Researcher: The target is small ribosomal subunit protein uS3: MGQKVHPNGIRLGIVKPWNSTWFANTKEFADNLDSDFKVRQYLTKELAKASVSRIVIERPAKSIRVTIHTARPGIVIGKKGEDVEKLRKVVADIAGVPAQINIAEVRKPELDAKLVADSITSQLERRVMFRRAMKRAVQNAMRLGAKGIKVEVSGRLGGAEIARTEWYREGRVPLHTLRADIDYNTSEAHTTYGVIGVKVWIFKGEILGGMAAVEQPEKPAAQPKKQQRKGRK

The starting binder is an 86-residue minibinder: DRETLKEFISLMEQYLNGEIDIFELRVGVNNAFYRMVFGTPGNHDETLSMLMAEVRQVARTRYTEEEHRDYVRYYLQQARELLAQQ

The two are predicted to dock like this:
Amino acid sequence: MGQKVHPNGIRLGIVKPWNSTWFANTKEFADNLDSDFKVRQYLTKELAKASVSRIVIERPAKSIRVTIHTARPGIVIGKKGEDVEKLRKVVADIAGVPAQINIAEVRKPELDAKLVADSITSQLERRVMFRRAMKRAVQNAMRLGAKGIKVEVSGRLGGAEIARTEWYREGRVPLHTLRADIDYNTSEAHTTYGVIGVKVWIFKGEILGGMAAVEQPEKPAAQPKKQQRKGRK
Amino acid sequence: DRETLKEFISLMEQYLNGEIDIFELRVGVNNAFYRMVFGTPGNHDETLSMLMAEVRQVARTRYTEEEHRDYVRYYLQQARELLAQQ
């Protein structure tokens, strides 16, 4: 008769219970998560009108590097860079370490799940019909080369008394052996009838390069080299 | 969704065991998420979708290996809790 397996048996390959190891790492990690959350909260509030797609936080060597992905970098940078410098100072204060802020432009906002979701919720708040907003988002993404897109809205659609969910999907992508680059995000529209939730999935194409396309490290910023000019254009 | 959740957990376990690297984790999670969205009609578990999106974002971020492992452990724990509720 089989015996129930011991929770901390040798088959796990770990001497200590997973829970004990997690608590040790969780303290340092949890402190970093809390700081990162406060930084994101601040930046999301300050950049509400700047079409921010995402905020990536890295913590090299006792510092914080924040990359703001935006469709409107000029709004984030401000006149002569004074707005971004204000952001850097506040981020450094929140994080308690020196801060660096990088701006990355989102060149195709119609292929960015967060920006599409925010575009839909903005239109719903301005009382655009929800099916029209959904259809435009899907058409724009497909026109700009998305391999597929799904948009889902939930709530009192069109002011209906009963909440419901509707979705619209376009694109045909083979179901097997895909290296699909999926983008997912959500947004909320605050309408006079309540909150309408929006979910967006965008499949942009294949993830480049298997083993040969290992994510390349960013070049050191402080290495001036003789180059032709900025921009590869 | 339960089969996708099991696959997601398995991928994170394989990464933490050293059987796959962070890029392979990213690809595996993307493929599982794609199959869920396009292979199954209707609504998808919102918590599972967010967890998979978070791990995908972690895998795309230039972190150290230890940072990648810390994030993956964190999300693996949450995915296991989700599985236990089902």
């Amino acid at each position: 008769m089989g015996q129930k397996v011991h929770p901390n048996g040798i088959r796990l390959g770990i001497v200590k219970p997973w829970n004990s190891t997690w608590f040790a790492n969780t303290k340092e990690f949890a402190d970093n998560l809390d700081s990162d959350f406060k930084v994101r909260q601040y930046l999301t509030k300050e950049l509400a009108k700047a079409s921010v797609s995402r905020i990536v936080i890295e913590r090299p060597a006792k510092s914080i590097r924040v990359t703001i992905h935006t469709a409107r970098p000029g709004i984030v940078i401000g006149k002569k860079g004074e707005d971004v410098e204000k952001l850097r100072k506040v981020v450094a204060d929140i994080a308690g370490v020196p801060a660096q802020i990088n701006i990355a432009e989102v060149r195709k906002p119609e292929l960015d799940a967060k920006l599409v979701a925010d575009s839909i919720t903005s239109q719903l708040e301005r009382r655009v019909m929800f099916r029209r907003a959904m259809k435009r988002a899907v058409q724009n993404a497909m026109r700009l080369g998305a391999k597929g897109i799904k948009v889902e809205v939930s709530g009192r659609l069109g002011g209906a008394e009963i909440a419901r969910t509707e979705w619209y999907r376009e694109g045909r992508v083979p179901l097997h052996t895909l290296r699909a680059d999926i983008d997912y995000n959500t947004s909320e529209a605050h309408t006079t009838y309540g909150v309408i939730g929006v979910k967006v999935w965008i499949f942009k194409g294949e993830i480049l390069g298997g083993m040969a396309a290992v994510e390349q490290p960013e070049k050191p910023a402080a290495q001036p080299k003789k180059q032709q000019r900025k921009g590869r254009k | 969704d339960r089969e996708t959740l099991k696959e997601f957990i398995s991928l994170m376990e394989q990464y933490l065991n050293g059987e796959i690297d962070i890029f392979e984790l990213r690809v595996g999670v993307n493929n599982a998420f794609y199959r869920m969205v396009f292979g199954t009609p209707g609504n998808h578990d919102e918590t599972l979708s967010m967890l998979m999106a978070e791990v995908r974002q972690v895998a795309r971020t230039r972190y150290t290996e230890e940072e990648h492992r810390d994030y993956v452990r964190y999300y693996l724990q949450q995915a296991r809790e989700l599985l236990a509720q089902q």

How does it sit?

Modeller: The structures and binding effects here all come from computed models, not measurements. Binder helix 2 lays Phe33, Tyr34, Val37 and Phe38 across a largely hydrophobic patch that includes target Val173, Ile182, Trp201 and Phe203. Helix 3 runs beside target Tyr184, and helix 4 meets target Phe29 and Leu33.

Researcher: Take methionine in place of Tyr63 and isoleucine in place of Asp70. Tyr63 hydrogen-bonds to the backbone of target Ile57 and touches Glu58; Asp70 rests against target Phe29.

Modeller: Predicted affinity falls, so the parent sequence stays. The mutant has no reliable placement. Losing the tyrosine's hydrogen bond may matter, but the substitutions cannot be separated.

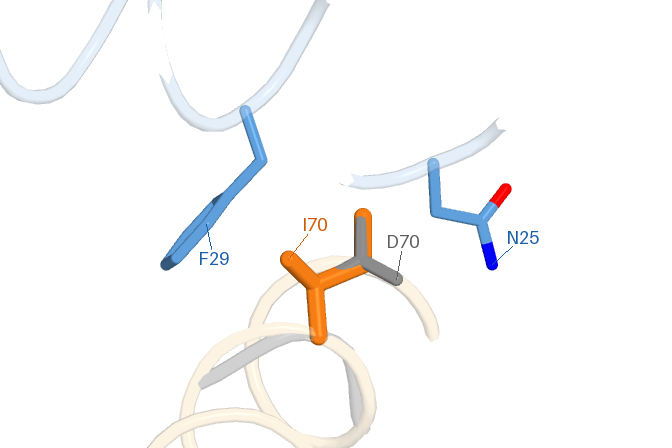
Isoleucine in place of Asp70, overlaid on the parent's pose near target Asn25 and Phe29, with the old side chain gray, the new orange and target residues blue. These views use one predicted model apiece and draw its polar contacts as dashes; some don't hold up in repeat predictions, and the text doesn't count them.

Researcher: What about threonine in place of Asn43, arginine in place of Met50 and asparagine in place of Arg62? The originals only graze the target: Asn43 at Glu152 and Thr165, Met50 at Tyr184, Arg62 at Glu58.

Modeller: This mutant is favored by the calculation and becomes the parent sequence. Thr43 settles against target Glu152 and Thr165, while the other two stay peripheral. The binder shifts, adding hydrogen bonds from helix 2 to target Ala180 and Arg169. Threonine's branched shape may fit better, though it is not tested alone.

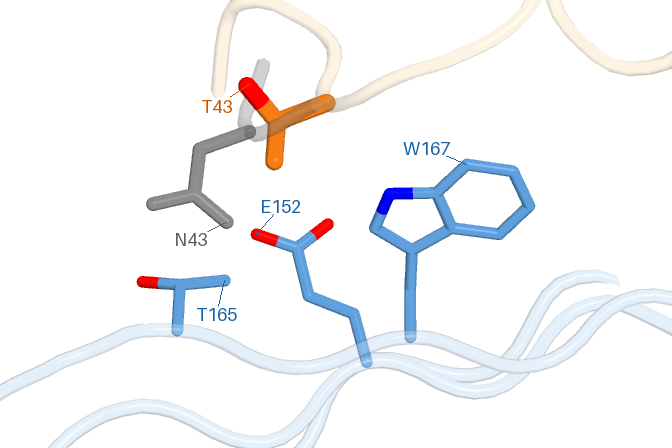
Threonine in place of Asn43, with target Glu152, Thr165 and Trp167.

Researcher: And methionine in place of Phe33, which lies against target Ile182, Tyr184 and Trp201?

Modeller: Predicted affinity rises, and the substitution is kept. Met33 touches the same residues, while binder Asn30 and His44 gain hydrogen bonds to target Ala180 and Glu152. A flexible hydrophobic chain probably lets its neighbors seat better than a rigid ring does.

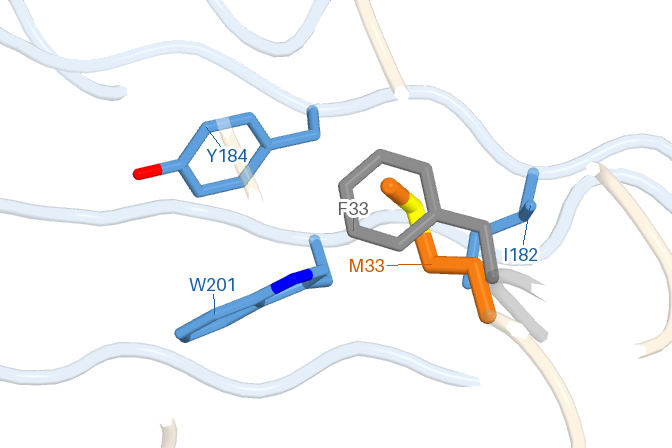
Methionine in place of Phe33, with target Ile182, Tyr184 and Trp201.

Researcher: Consider aspartate in place of Pro41 and tyrosine in place of Gln78. Pro41 brushes target Lys150, Trp167 and Arg169; Gln78, in helix 4, has no consistent partner.

Modeller: That is a much poorer predicted binder, and it is dropped. Its position on the target is uncertain, so contacts offer no explanation.

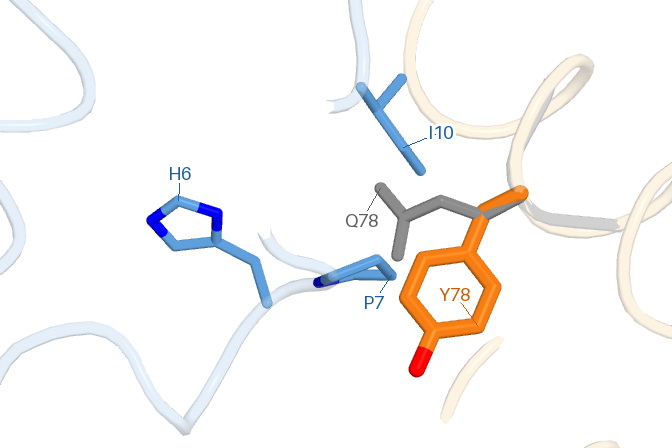
Tyrosine in place of Gln78, overlaid on the parent's pose near target His6, Pro7 and Ile10.

Researcher: Suppose aspartate in place of Pro41 comes with tyrosine in place of Phe23 and isoleucine in place of Val27. In the parent, Phe23 skims target Arg179 and Val27 leans on it.

Modeller: The mutant comes out ahead in the prediction, and all three carry forward. Tyr23 hydrogen-bonds to target Arg179, and Ile27 maintains contact there. Asp41 meets target Trp167 and forms a salt bridge with Arg169. Both arginines gain polar partners, a plausible reason. This also casts suspicion on Tyr78 in the previous mutant.

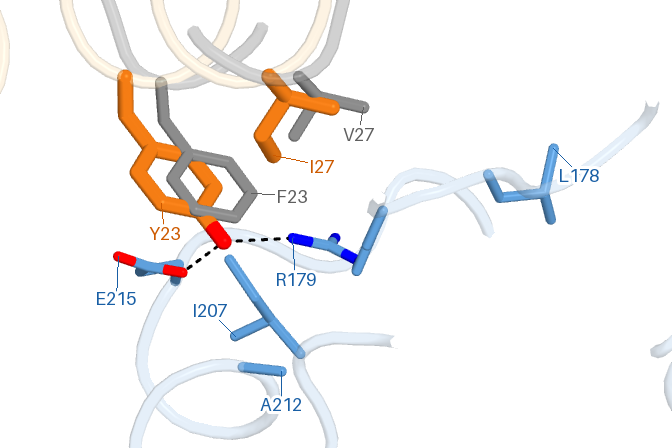
Tyrosine in place of Phe23 and isoleucine in place of Val27, with target Leu178, Arg179 and Ile207.

Researcher: What does leucine in place of Phe8 do? That helix 1 residue has no regular target contact.

Modeller: Predicted affinity is about level, so the parent sequence stands. The pose moves, but Leu8 also stays clear of the target, which probably explains the indifference.

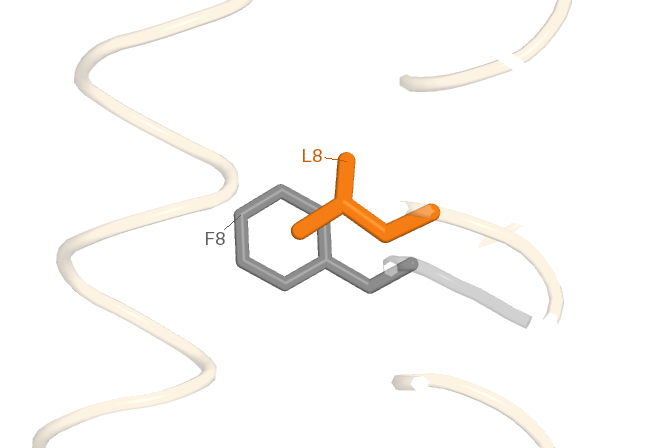
Leucine in place of Phe8, with no target residue close enough to draw.

Researcher: How about asparagine in place of Asp41 and glutamate in place of Asp70? Asp41 pairs with target Arg169 beside Trp167, and Asp70 touches target Phe29.

Modeller: The calculation strongly disfavors the pair, and neither is kept. No dependable pose emerges. Neutral asparagine cannot form the salt bridge, though the longer side chain at 70 could also be responsible.

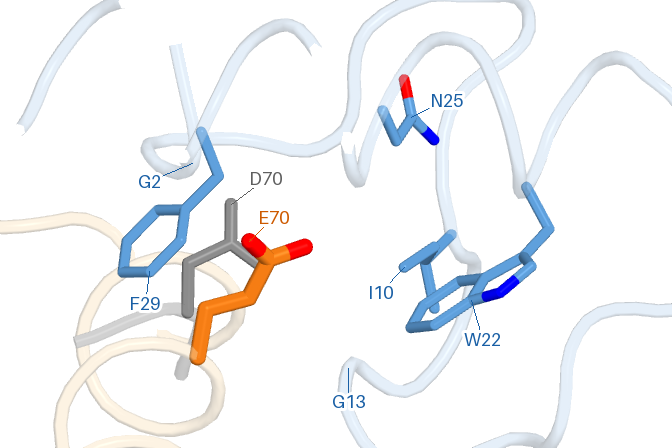
Glutamate in place of Asp70, with target Trp22, Asn25 and Phe29.

Researcher: Take tyrosine in place of both Asn31 and Ser49, with leucine in place of Tyr71. Asn31 hydrogen-bonds to the backbone of target Leu178 and Ala180. Ser49 touches target Tyr184. Tyr71 contacts target Phe29 and Leu33 and hydrogen-bonds to Asp36.

Modeller: Predicted affinity falls sharply, leaving the parent in place. The model cannot place this mutant with confidence. Bulky rings may crowd sites suited to small residues, and leucine cannot hydrogen-bond through its side chain.

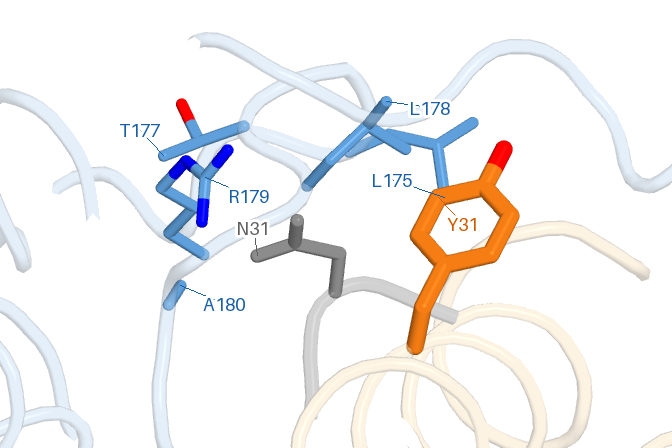
Tyrosine in place of Asn31, with target Leu178, Arg179 and Ala180.

Researcher: And lysine in place of His44, with tryptophan in place of Arg60? His44 hydrogen-bonds to target Lys150, touches Trp201, and bonds through its backbone to Glu152 and Lys199. Arg60 sits near the like-charged target Arg54.

Modeller: This comes out far behind in the prediction and is discarded. Trp60 lies against target Arg54. Lys44 retains the backbone bonds but puts positive charge beside target Lys150, and in the shifted pose binder Tyr23 loses its hydrogen bond. The new repulsion may outweigh any relief at position 60.

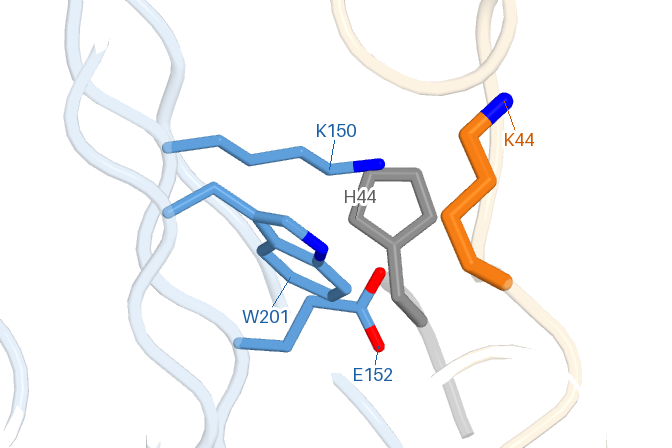
Lysine in place of His44, with target Lys150, Glu152 and Trp201.

Researcher: What about phenylalanine in place of both Gly39 and Asp41, plus tryptophan in place of Arg73? Gly39 grazes target Leu175, Asp41 bridges to target Arg169, and Arg73 touches target Trp22.

Modeller: It is a far poorer predicted binder, with no settled pose, so the parent remains. Added bulk and the missing salt bridge are both possible causes.

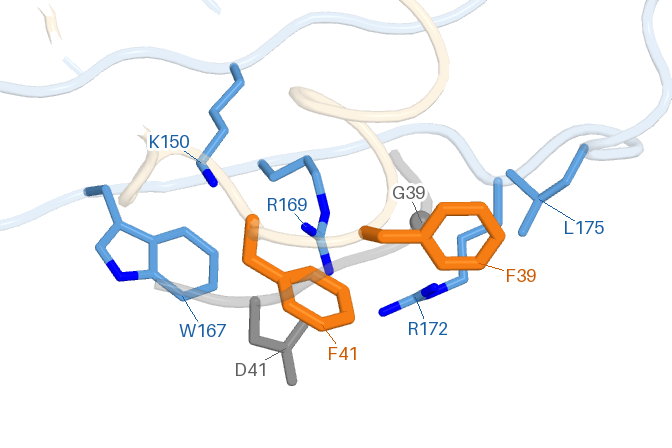
Phenylalanine in place of Asp41 and Gly39, overlaid on the parent's pose near target Trp167, Arg169 and Leu175.

Researcher: Consider leucine in place of Val37, and arginine in place of both Thr43 and Gln57. Val37 nestles against target Lys150, Ile182 and Trp201, its backbone bonded to Arg169. Thr43 meets target Glu152 and Thr165; Gln57 hydrogen-bonds to target Arg54.

Modeller: The mutant is heavily disfavored by the calculation and set aside. Its placement is unreliable. Larger residues might not fit at 37 and 43, and Arg57 would face a positive charge.

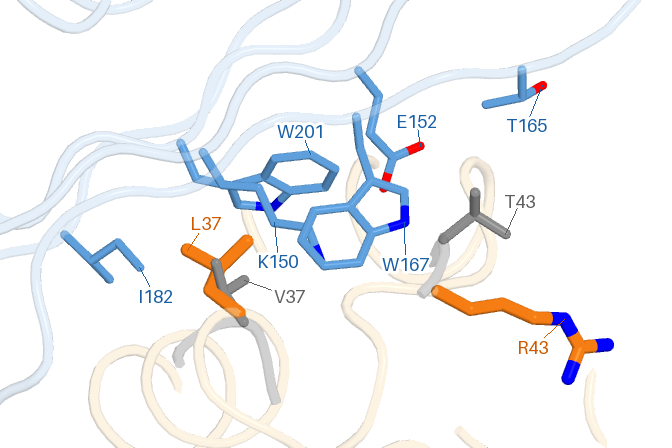
Leucine in place of Val37 and arginine in place of Thr43, overlaid on the parent's pose near target Lys150, Glu152, Thr165 and Trp201.

Researcher: Suppose tryptophan in place of Asn30 accompanies phenylalanine in place of Asp41. Asn30 hydrogen-bonds to the backbone of target Ala180 and touches Ile182; Asp41 holds target Arg169.

Modeller: Predicted affinity falls steeply, and the parent is retained. No trustworthy pose appears. Each substitution trades a small polar partner for a large ring, so either could be the cause.

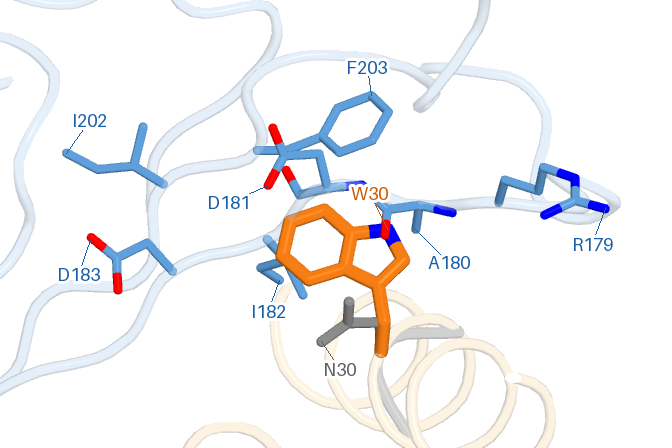
Tryptophan in place of Asn30, overlaid on the parent's pose near target Ala180, Asp181 and Ile182.

Researcher: How about isoleucine in place of Arg56 and glutamate in place of Gln57? Arg56 bonds to the backbone of target Ile182 and forms a salt bridge with Asp183. Gln57 hydrogen-bonds to target Arg54.

Modeller: This is a better predicted binder and becomes the parent sequence. Ile56 has no lasting target contact, but Glu57 forms a salt bridge with target Arg54. The binder shifts, and its Tyr23 bonds to the backbone of target Gly209. The charge pairing or the repositioning may more than repay Arg56's lost bonds.

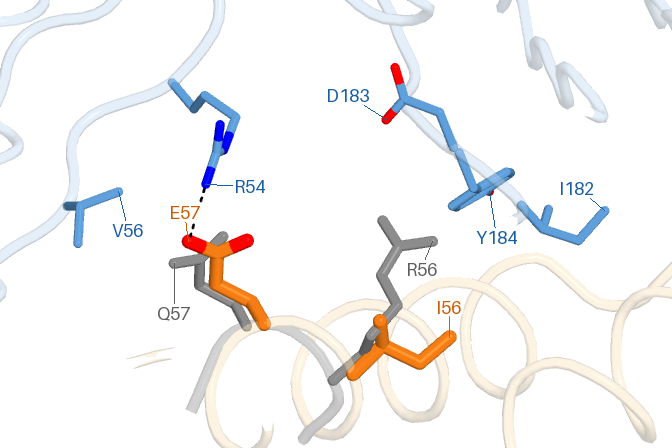
Glutamate in place of Gln57 and isoleucine in place of Arg56, with target Arg54, Ile182 and Asp183.

Researcher: And methionine in place of Tyr34? Its ring sits among target Val173, Pro174, Leu175, Thr177, Ala180, Ile182 and Phe203, with hydrogen bonds to Val173, Pro174 and Thr177.

Modeller: Predicted affinity hardly changes, and tyrosine stays. Met34 preserves most of the packing without those hydrogen bonds, although binder Tyr23 slips off target Gly209. Hydrophobic filling seems to be the main requirement here.

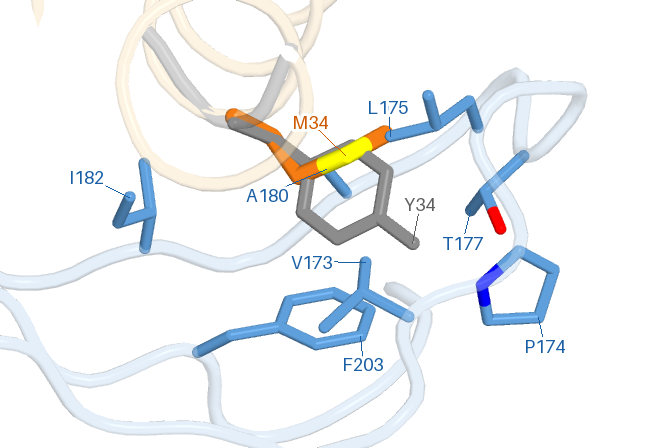
Methionine in place of Tyr34, with target Val173, Leu175, Thr177, Ala180 and Phe203.

Researcher: What does glutamate in place of Asp41 do, given aspartate's contacts with target Trp167 and Arg169?

Modeller: The two come out about even in the prediction, so aspartate remains. Glu41 loses the Trp167 contact but keeps the salt bridge, suggesting that charge matters more than length.

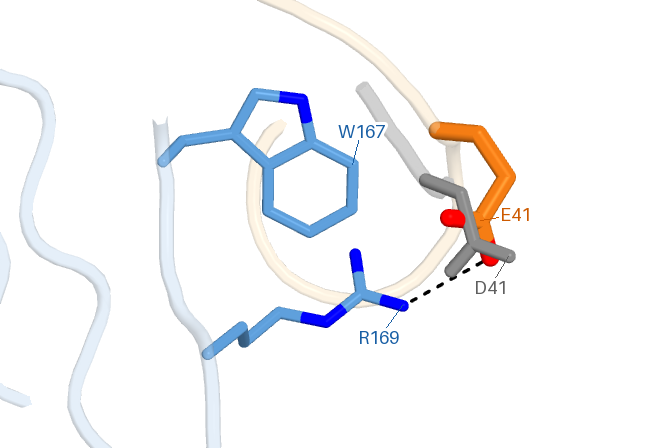
Glutamate in place of Asp41, with target Trp167 and Arg169.

Researcher: Take glutamate in place of Thr40, glutamine in place of Thr61 and valine in place of Tyr63. Thr40's backbone bonds to target Arg169, Thr61 touches target Glu58, and Tyr63 bonds to the backbone of target Ile57.

Modeller: The mutant is disfavored by the calculation and not kept. Glu40 preserves the backbone bond, but Gln61 only brushes target Val56, Val63 loses contact, and the pose shifts. Weaker anchoring of that loop is a likely reason.

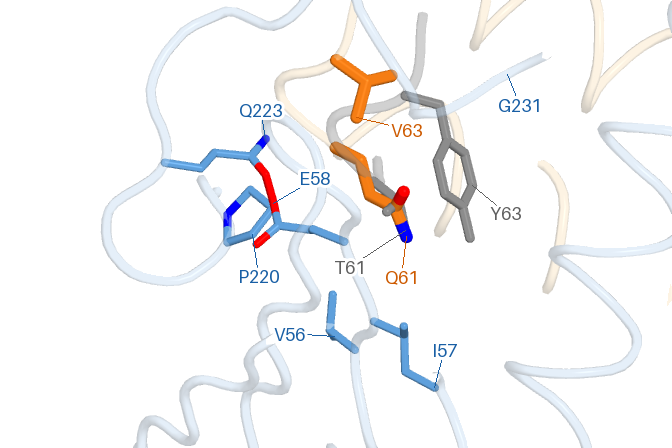
Glutamine in place of Thr61 and valine in place of Tyr63, with target Val56, Ile57 and Glu58.

Researcher: Which design is best overall?

Modeller: The one carrying Tyr23, Ile27, Met33, Asp41, Thr43, Arg50, Ile56, Glu57 and Asn62. It is a far better predicted binder than the start, with a confidently modelled interface.

Its sequence is: DRETLKEFISLMEQYLNGEIDIYELRIGVNNAMYRMVFGTDGTHDETLSRLMAEVIEVARTNYTEEEHRDYVRYYLQQARELLAQQ

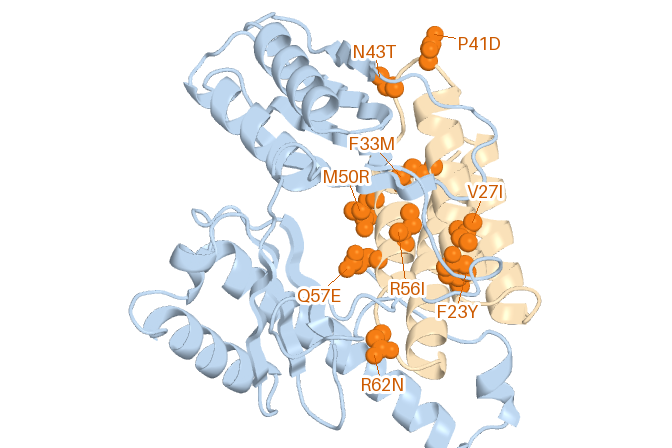
The whole final complex, target pale blue and binder pale orange, with side chains that differ from the start as orange spheres.

Researcher: What does this target want from a binder?

Modeller: The predictions favor a hydrophobic helix 2 face: flexible methionine at 33, tyrosine or methionine at 34, and the retained Val37 and Phe38. Around it, they favor acidic residues at 41 and 57, facing target Arg169 and Arg54, and compact threonine at 43. Asn30, Asn31, His44 and the tyrosines at 23, 63 and 71 supply hydrogen bonds worth preserving.

They disfavor mutants that put large rings at small polar sites, add positive charge near target Lys150 or Arg54, or remove Tyr63. Apart from positions 33, 34 and the choice of acid at 41, these preferences are inferred from combined substitutions.